The target is an HTH gntR-type domain-containing protein from Roseobacteraceae.

Target sequence: MSRVKSKDITQSLRARIAEAEWGADQKLPNERELAQEYGVARNTVRRAISELSEQGILTRHVGRSTVINETAVLGSNDLSDIIRSLNEISPFDIMNMRLIIEPQAAASAATMGSDSELEAMEEIHQQSIEMEDREKFETLDMAFHEAIFAATRNELLRNLNEISVIVRRRATVAAIRKNGFSEARRIESIAQHRSILDALKARNPEAAAEAMKLHLAVRSRNIFGGDTPDHMPIGQVL

Starting minibinder sequence: MSRERREKLRALIEARRRLRRAARTGSSLEEYEEAFEILIRRYEEYKGEPVDEVVFEILRVIYRIRFSLAR

Predicted starting complex, target first:
Amino acid sequence: MSRVKSKDITQSLRARIAEAEWGADQKLPNERELAQEYGVARNTVRRAISELSEQGILTRHVGRSTVINETAVLGSNDLSDIIRSLNEISPFDIMNMRLIIEPQAAASAATMGSDSELEAMEEIHQQSIEMEDREKFETLDMAFHEAIFAATRNELLRNLNEISVIVRRRATVAAIRKNGFSEARRIESIAQHRSILDALKARNPEAAAEAMKLHLAVRSRNIFGGDTPDHMPIGQVL
Amino acid sequence: MSRERREKLRALIEARRRLRRAARTGSSLEEYEEAFEILIRRYEEYKGEPVDEVVFEILRVIYRIRFSLAR
């Protein structure tokens, strides 16, 4: 028997609502119209509407059109939820992500990187040695790490690093404003980048991962060695 | 709901539809990114507040990943 069940109508209506078929007016056709459209008894449609109302998708009114709730028109995976989640990302969350992924990206780059890519990393490193401008030095630092991610041949890893850079660029400016730029820390980073690059050129994945892990551990202590600003959402700058 | 707010909601719904079509129809990345930027502008108008610039940049990367996966 090929009879349409109320469950099938519920799924159909949910999909049509998600596509905003009835638009910003948010008025569902009445039960008679829907029953005619679906070729079913009105009671079958009524059960589907009741289920959607119980789920918070529809609001029924005595003697008036059933209203499609605003949240249902915008969808359950709507932009508001994503934006709310992104606003809660902290600089601390980004450093933790870096500690998890960047040592492994370095290991992969040691294996996967071409000689010309390793030479490009060397060029970036050489520019940073003499770069005394604080903002330009940090730009070269980010470029060095990006070159490592590019050498992994993994586009998803490159995209994850891009997200990290977006957040870090804002946080780096705030850290410089608050704590200043240290020449000692610059020299330290240059030496650590040399260790990473040497391991990459030696084609030693384990050494590359360890050098990167050490570098990031030092960077983490330099940024967060005091009170950690774990309540500073991404949408705010110190 | 006021007429002005309903009109902003309609514009936001339309921007979402445009983005979905761009994802499915073999549109270029440039066309898709234009649809994404319009979507964010309509969202800001509807909500009455701007999306943070860092959040906007992260959203751009997320939607670029979505575009790549849809092909």
């Amino acid at each position: 028997m090929s009879r349409v069940k109320s469950k099938d109508i519920t799924q159909s209506l949910r999909a049509r609502i998600a596509e905003a078929e009835w638009g910003a007016d948010q008025k569902l056709p009445n039960e008679r119209e829907l029953a005619q459209e679906y070729g079913v008894a009105r009671n079958t449609v009524r059960r589907a509407i009741s289920e959607l109302s119980e789920q918070g998708i529809l609001t029924r009114h005595v003697g008036r059109s059933t209203v499609i709730n605003e949240t249902a028109v915008l969808g359950s995976n709507d932009l508001s939820d994503i934006i709310r989640s992104l606003n809660e990302i902290s600089p601390f969350d980004i450093m933790n992500m870096r500690l998890i992924i960047e040592p492994q990206a370095a290991a992969s780059a040691a294996t996967m990187g071409s000689d010309s890519e390793l030479e490009a990393m060397e060029e970036i490193h050489q520019q940073s040695i003499e770069m005394e401008d604080r903002e330009k030095f940090e730009t070269l630092d980010m470029a060095f790490h990006e070159a490592i991610f590019a050498a992994t041949r993994n586009e998803l890893l490159r995209n994850l690093n891009e997200i990290s850079v977006i957040v870090r660029r804002r946080a780096t400016v705030a850290a410089i404003r608050k704590n200043g730029f240290s020449e000692a820390r610059r020299i330290e980073s240059i030496a650590q980048h040399r260790s990473i690059l040497d391991a990459l050129k030696a084609r030693n994945p384990e050494a590359a991962a360890e050098a990167m892990k050490l570098h990031l551990a030092v960077r983490s202590r330099n940024i967060f060695g005091g009170d950690t600003p774990d309540h500073m959402p991404i949408g705010q700058v110190l | 709901m006021s007429r002005e707010r309903r009109e902003k909601l309609r514009a936001l719904i339309e921007a979402r539809r445009r983005l979905r079509r761009a994802a499915r129809t073999g549109s270029s990345l440039e066309e898709y990114e234009e649809a994404f930027e319009i979507l964010i502008r309509r969202y800001e108008e509807y909500k009455g507040e701007p999306v943070d610039e860092v959040v906007f940049e992260i959203l751009r990367v997320i939607y670029r990943i979505r575009f790549s996966l849809a092909r």

All structures and outcomes below are computed predictions of the interface, and none has been tested by experiment.

## Mutant 1: R16->S, V54->F, E57->W

With the starting binder as the template, the swaps R16->S, V54->F and E57->W are expected to reduce affinity. R16, in binder helix 1, hydrogen bonds to the backbone of target A18, V73 and L74, whereas the short serine makes no lasting contact. In helix 3, F54 keeps target R170 and trades I234 for I166, while W57 lies against I166 as the glutamate did. The binder's R10 also loses its salt bridge to target D25. The missing arginine hydrogen bonds are a plausible cause, although the swaps are not tested separately.

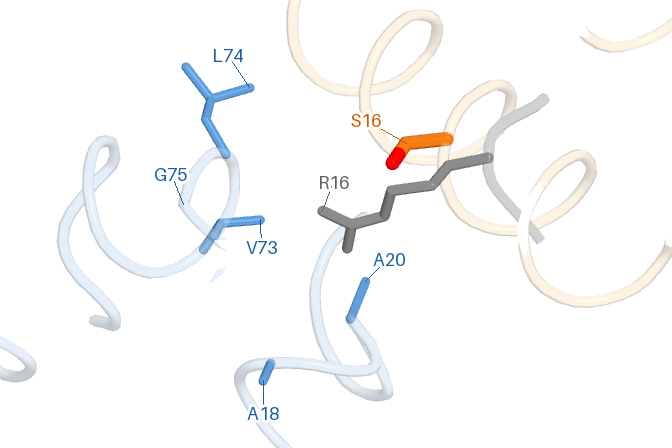
R16->S near target A18, V73 and L74, with the old side chain in gray, the new one in orange and target residues in blue. Dashes in these pictures mark polar contacts in a single prediction; the text follows the consensus of the predictions, so the two can differ.

## Mutant 2: V55->A, E57->I, L59->I

Combining V55->A, E57->I and L59->I in helix 3 is expected to hurt badly. In the template, V55 rests on target I83, L86 and N87, E57 on I166, and L59 on L79, I82, I83 and L86. The mutant cannot be placed reliably on the target, so its contacts are unknown. Shortening one side chain and moving the branch point of another may spoil the fit to this largely hydrophobic patch.

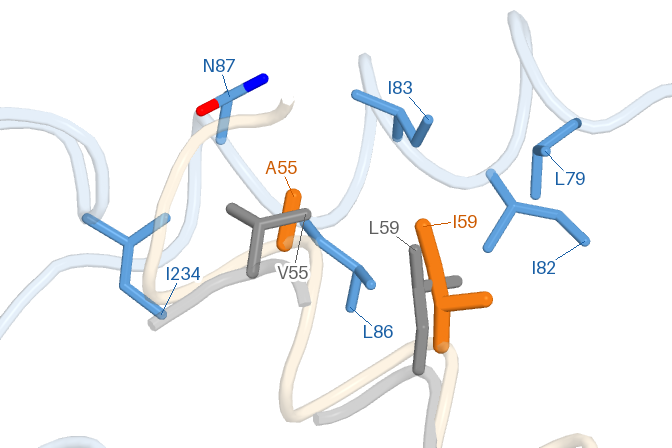
L59->I and V55->A, laid onto the template's pose, near target L79, I82, I83 and L86.

## Mutant 3: L59->K

On its own, L59->K is expected to reduce affinity sharply. No dependable binding pose emerges. The leucine sits among target L79, I82, I83 and L86, all nonpolar, so the likely problem is the cost of burying a charged amine there.

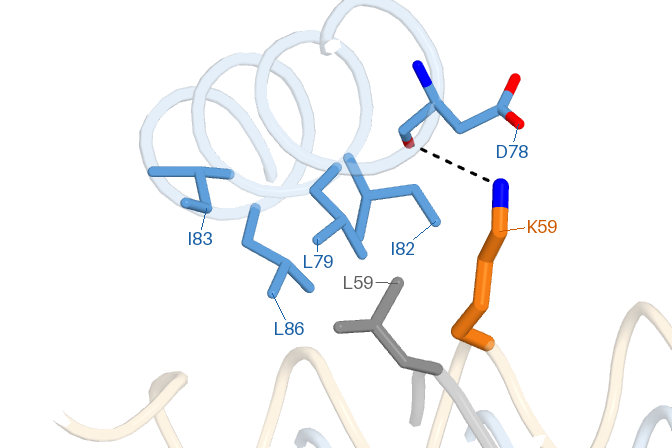
L59->K beside target L79, I82, I83 and L86.

## Mutant 4: Y43->M, Y46->W, V61->A

The swaps Y43->M, Y46->W and V61->A are together expected to hurt severely. The model finds no convincing placement for this mutant. In template helix 2, Y43 covers target L79, S80 and I83 and hydrogen bonds to S80, while Y46 leans on and hydrogen bonds to E70. V61, in helix 3, meets target N159, E162 and I163. Both tyrosine hydroxyls and some nonpolar bulk go at once, so the loss cannot be assigned to one position.

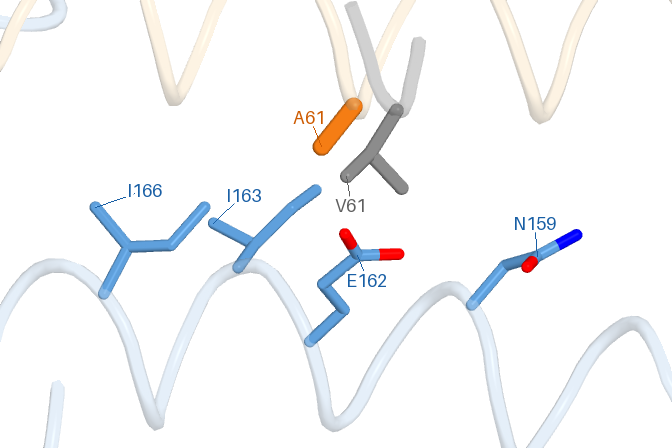
V61->A near target N159, E162, I163 and I166.

## Mutant 5: L12->Y

The single swap L12->Y in helix 1 is expected to enhance affinity. The leucine touches only target L74. Tyrosine keeps that contact, extends to D78 and L79, and hydrogen bonds to D78. A ring tipped with a hydroxyl seems well suited to a spot where a hydrophobic residue borders an acidic one. Nearby, binder R6 gains a hydrogen bond to target Q26, while R10 loses its salt bridge to D25. This mutant becomes the template.

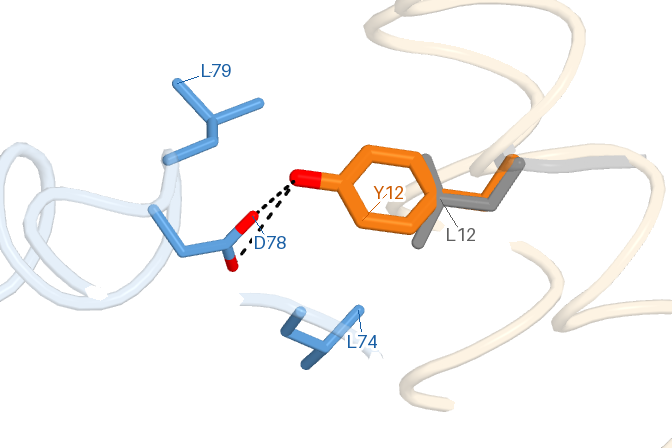
L12->Y, with the old binder laid onto the new pose, beside target L74, D78 and L79.

## Mutant 6: D52->E, E57->F, Y63->I

Introducing D52->E, E57->F and Y63->I is expected to lower affinity greatly. D52, in the loop before helix 3, forms a salt bridge with target R170, which the longer glutamate only grazes. F57 spreads from target I166 onto N159, E162 and I163, while binder V61 loses its hold on the last two. I63 gives up the tyrosine's light contact with target L79 and I82. The broken salt bridge and the displacement of V61 may both contribute.

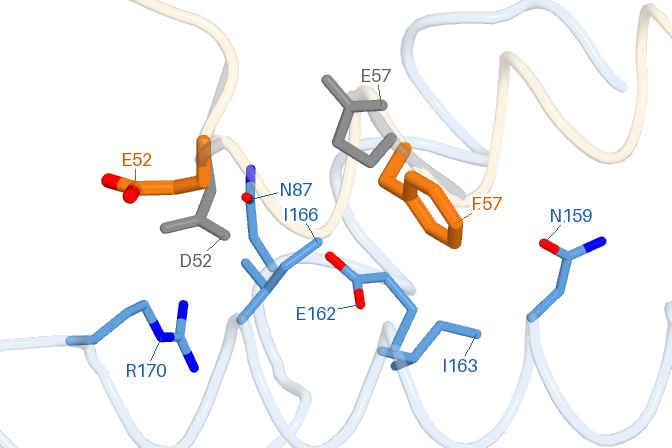
E57->F and D52->E, with the old binder laid onto the new pose, near target N159, E162, I163, I166 and R170.

## Mutant 7: V61->A

Tested alone, V61->A is expected to hurt. Valine fits against N159, E162 and I163 on a target helix, but alanine only brushes I163 and I166. The methyl group is probably too small to fill this space. The swap may therefore account for part of the larger loss in mutant 4, which used the earlier template.

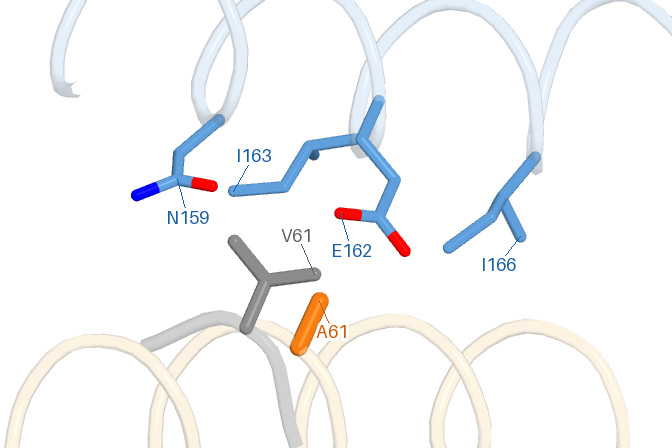
V61->A beside target N159, E162, I163 and I166.

## Mutant 8: V54->E, V55->M, I58->L

Together, V54->E, V55->M and I58->L in helix 3 are expected to help. E54 stays against target R170, now offering an opposite charge, although no salt bridge is seen. M55 covers target I83 and L86 as the valine did. L58 keeps L86, I163 and I166 and also reaches V167, and binder R5 gains a salt bridge to target E70. Fuller hydrophobic packing could explain the gain, as could replacing β-branched residues with ones that favor a helix. All three swaps enter the template.

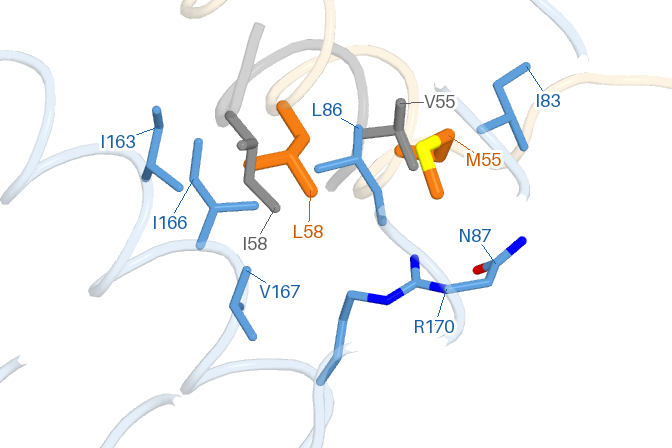
I58->L and V55->M near target I83, L86, I163, I166 and V167.

## Mutant 9: L59->N

A steep drop in affinity is expected from L59->N. The template's leucine lies against target L79 and I83, while the mutant has no trustworthy pose. Asparagine is neutral, so charge alone is unlikely to explain the sensitivity seen with lysine. The position appears to need a nonpolar side chain.

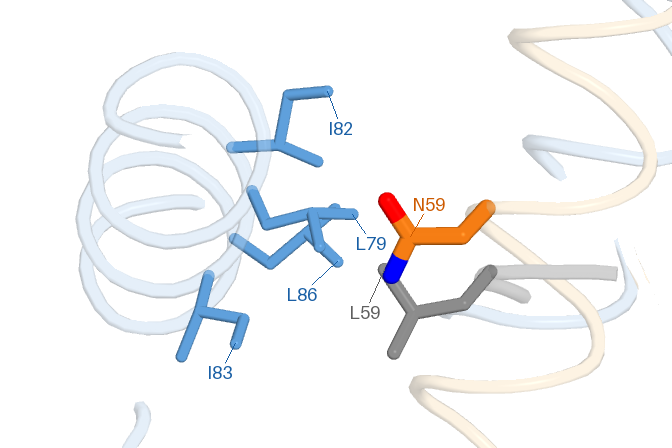
L59->N beside target L79, I82, I83 and L86.

## Mutant 10: L39->Y, I62->Y, Y63->F

The set L39->Y, I62->Y and Y63->F is expected to leave affinity about the same. Y39 in helix 2 and F63 in helix 3 both keep their predecessors' contact with target L79. Position 62 shifts from target L86 to I82, exchanging one hydrophobic partner for another. These positions seem to accept aromatic rings, at least in combination, and the template is unchanged.

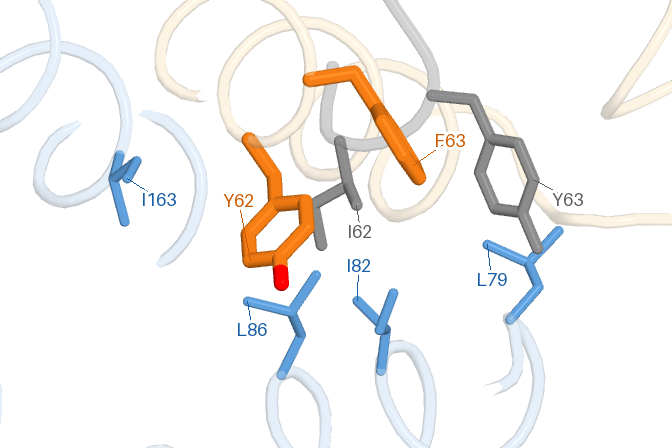
I62->Y and Y63->F near target L79, I82 and L86.

## Mutant 11: E14->W, E54->D, L58->H

With E14->W, E54->D and L58->H, affinity is expected to fall. Position 14, in helix 1, makes no sustained contact before or after. D54 only skims target I166 and R170, where the glutamate rested on R170. H58 retains target L86, I163, I166 and V167 and adds a hydrogen bond to the I163 backbone. That bond may not repay the cost of placing a polar ring among nonpolar side chains, though the swap is not isolated.

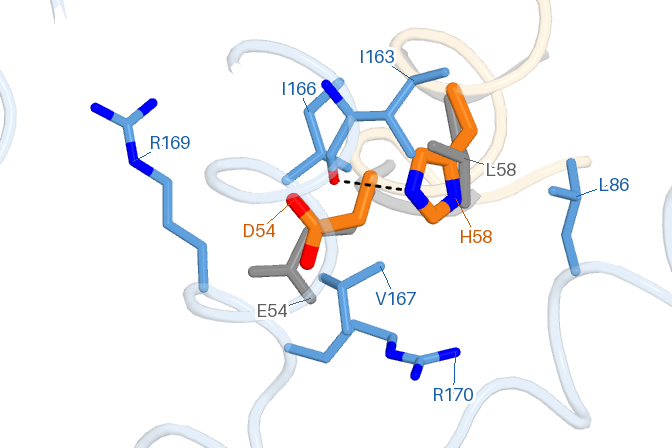
L58->H and E54->D near target L86, I163, I166, V167 and R170.

## Mutant 12: I13->L, L58->F, Y63->F

The combination of I13->L, L58->F and Y63->F is expected to hurt. L13 keeps target G23 and V73, F63 keeps L79, and F58 adds I89 to the leucine's partners. These contacts do not explain the loss. Since F63 also appears in the neutral mutant 10, suspicion falls on the other swaps, and a rigid ring at 58 may fit less well than leucine.

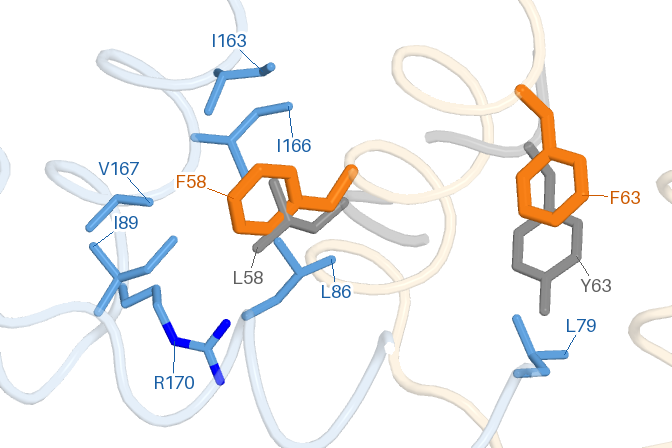
L58->F and Y63->F near target L79, L86, I89, I163 and V167.

## Mutant 13: L39->T

Little change in affinity is expected from L39->T. The smaller threonine only grazes target L79, against which the leucine sat firmly, but binder Y12 regains contact with that residue. Either this compensates or position 39 contributes little. The template keeps its leucine.

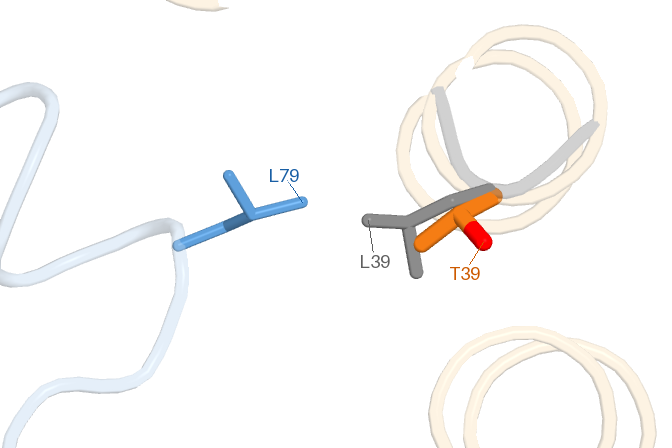
L39->T, with the old binder laid onto the new pose, beside target L79.

## Mutant 14: R10->G, L39->Y, E54->D

Making R10->G, L39->Y and E54->D together is expected to enhance affinity. D54 forms a salt bridge with target R169 in place of the glutamate's contact with R170, and Y39 stays on L79. R10 only brushes target A24, and glycine lightly meets G23, A24 and Q26. Binder L9 gains target Q26 and V73, and R16 hydrogen bonds to the V73 backbone, suggesting that helix 1 settles closer without the long arginine.

No single swap can be credited. D54 also occurs in mutant 11, where it forms no salt bridge, and Y39 in the neutral mutant 10. All three swaps are carried into the template.

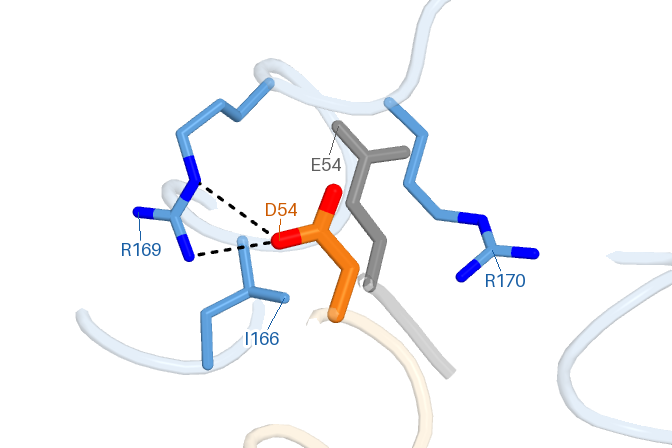
E54->D near target I166, R169 and R170.

## Mutant 15: Y12->I, I13->L, L59->E

The swaps Y12->I, I13->L and L59->E are expected to hurt heavily. The mutant yields no reliable complex. In the template, I13 meets target G23 and V73, and Y12 lies on L74 and hydrogen bonds to D78, which isoleucine cannot do. Glutamate at 59 would put a charge against target L79 and I83. Given the results with lysine and asparagine, that swap may be sufficient to explain the loss.

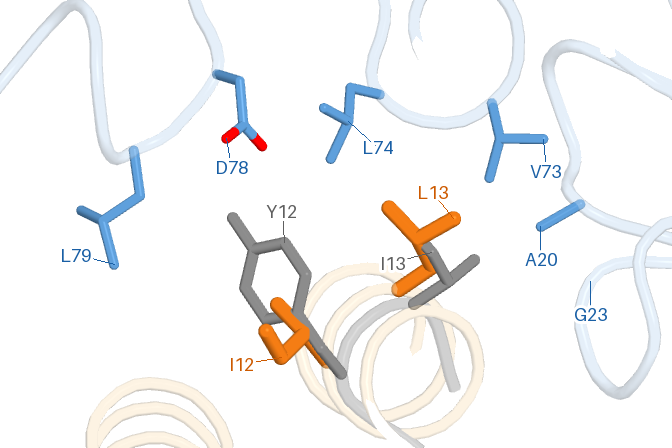
I13->L and Y12->I, laid onto the template's pose, near target G23, V73, L74 and D78.

## The final design

Mutant 14 is the best design overall. It differs from the start by R10->G, L12->Y, L39->Y, V54->D, V55->M and I58->L. Its interface is modelled with confidence and is predicted to be far better than the starting one.

Final sequence: MSRERREKLGAYIEARRRLRRAARTGSSLEEYEEAFEIYIRRYEEYKGEPVDEDMFELLRVIYRIRFSLAR

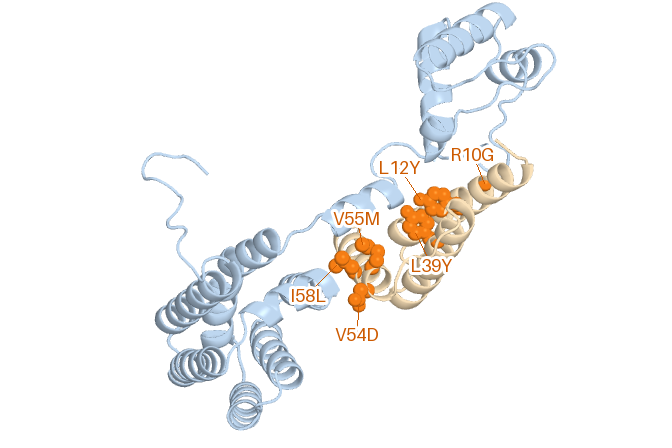
The final complex, with the target in pale blue, the binder in pale orange and side chains that differ from the start as orange spheres.

## What the predictions favor

The predictions favor a hydrophobic face on binder helix 3, set against target L79, I83, L86, I163, I166 and V167. The clearest requirements are leucine at 59 and a side chain larger than alanine, such as valine, at 61. M55 and L58 complete this face, although their support comes from combined swaps.

Around it, the favored side chains make specific polar contacts. Tyrosine at 12, reaching target L74 and D78, is the only gain traced to a single swap. The best design also keeps binder R16 on the backbone of target V73 and L74, Y43 against L79, S80 and I83, and Y46 on E70. Binder D52 and D54 pair with target R170 and R169, and binder R5 and R64 with target E70 and E162. Position 39 appears tolerant, as do 62 and 63 toward aromatic residues.

The predictions argue most strongly against polar or charged residues at 59, and also against shrinking 61. With less certainty, they disfavor rings at 58, bulky hydrophobic replacements for E57, and removing the polar contacts made by Y12, R16, Y43, Y46 and D52.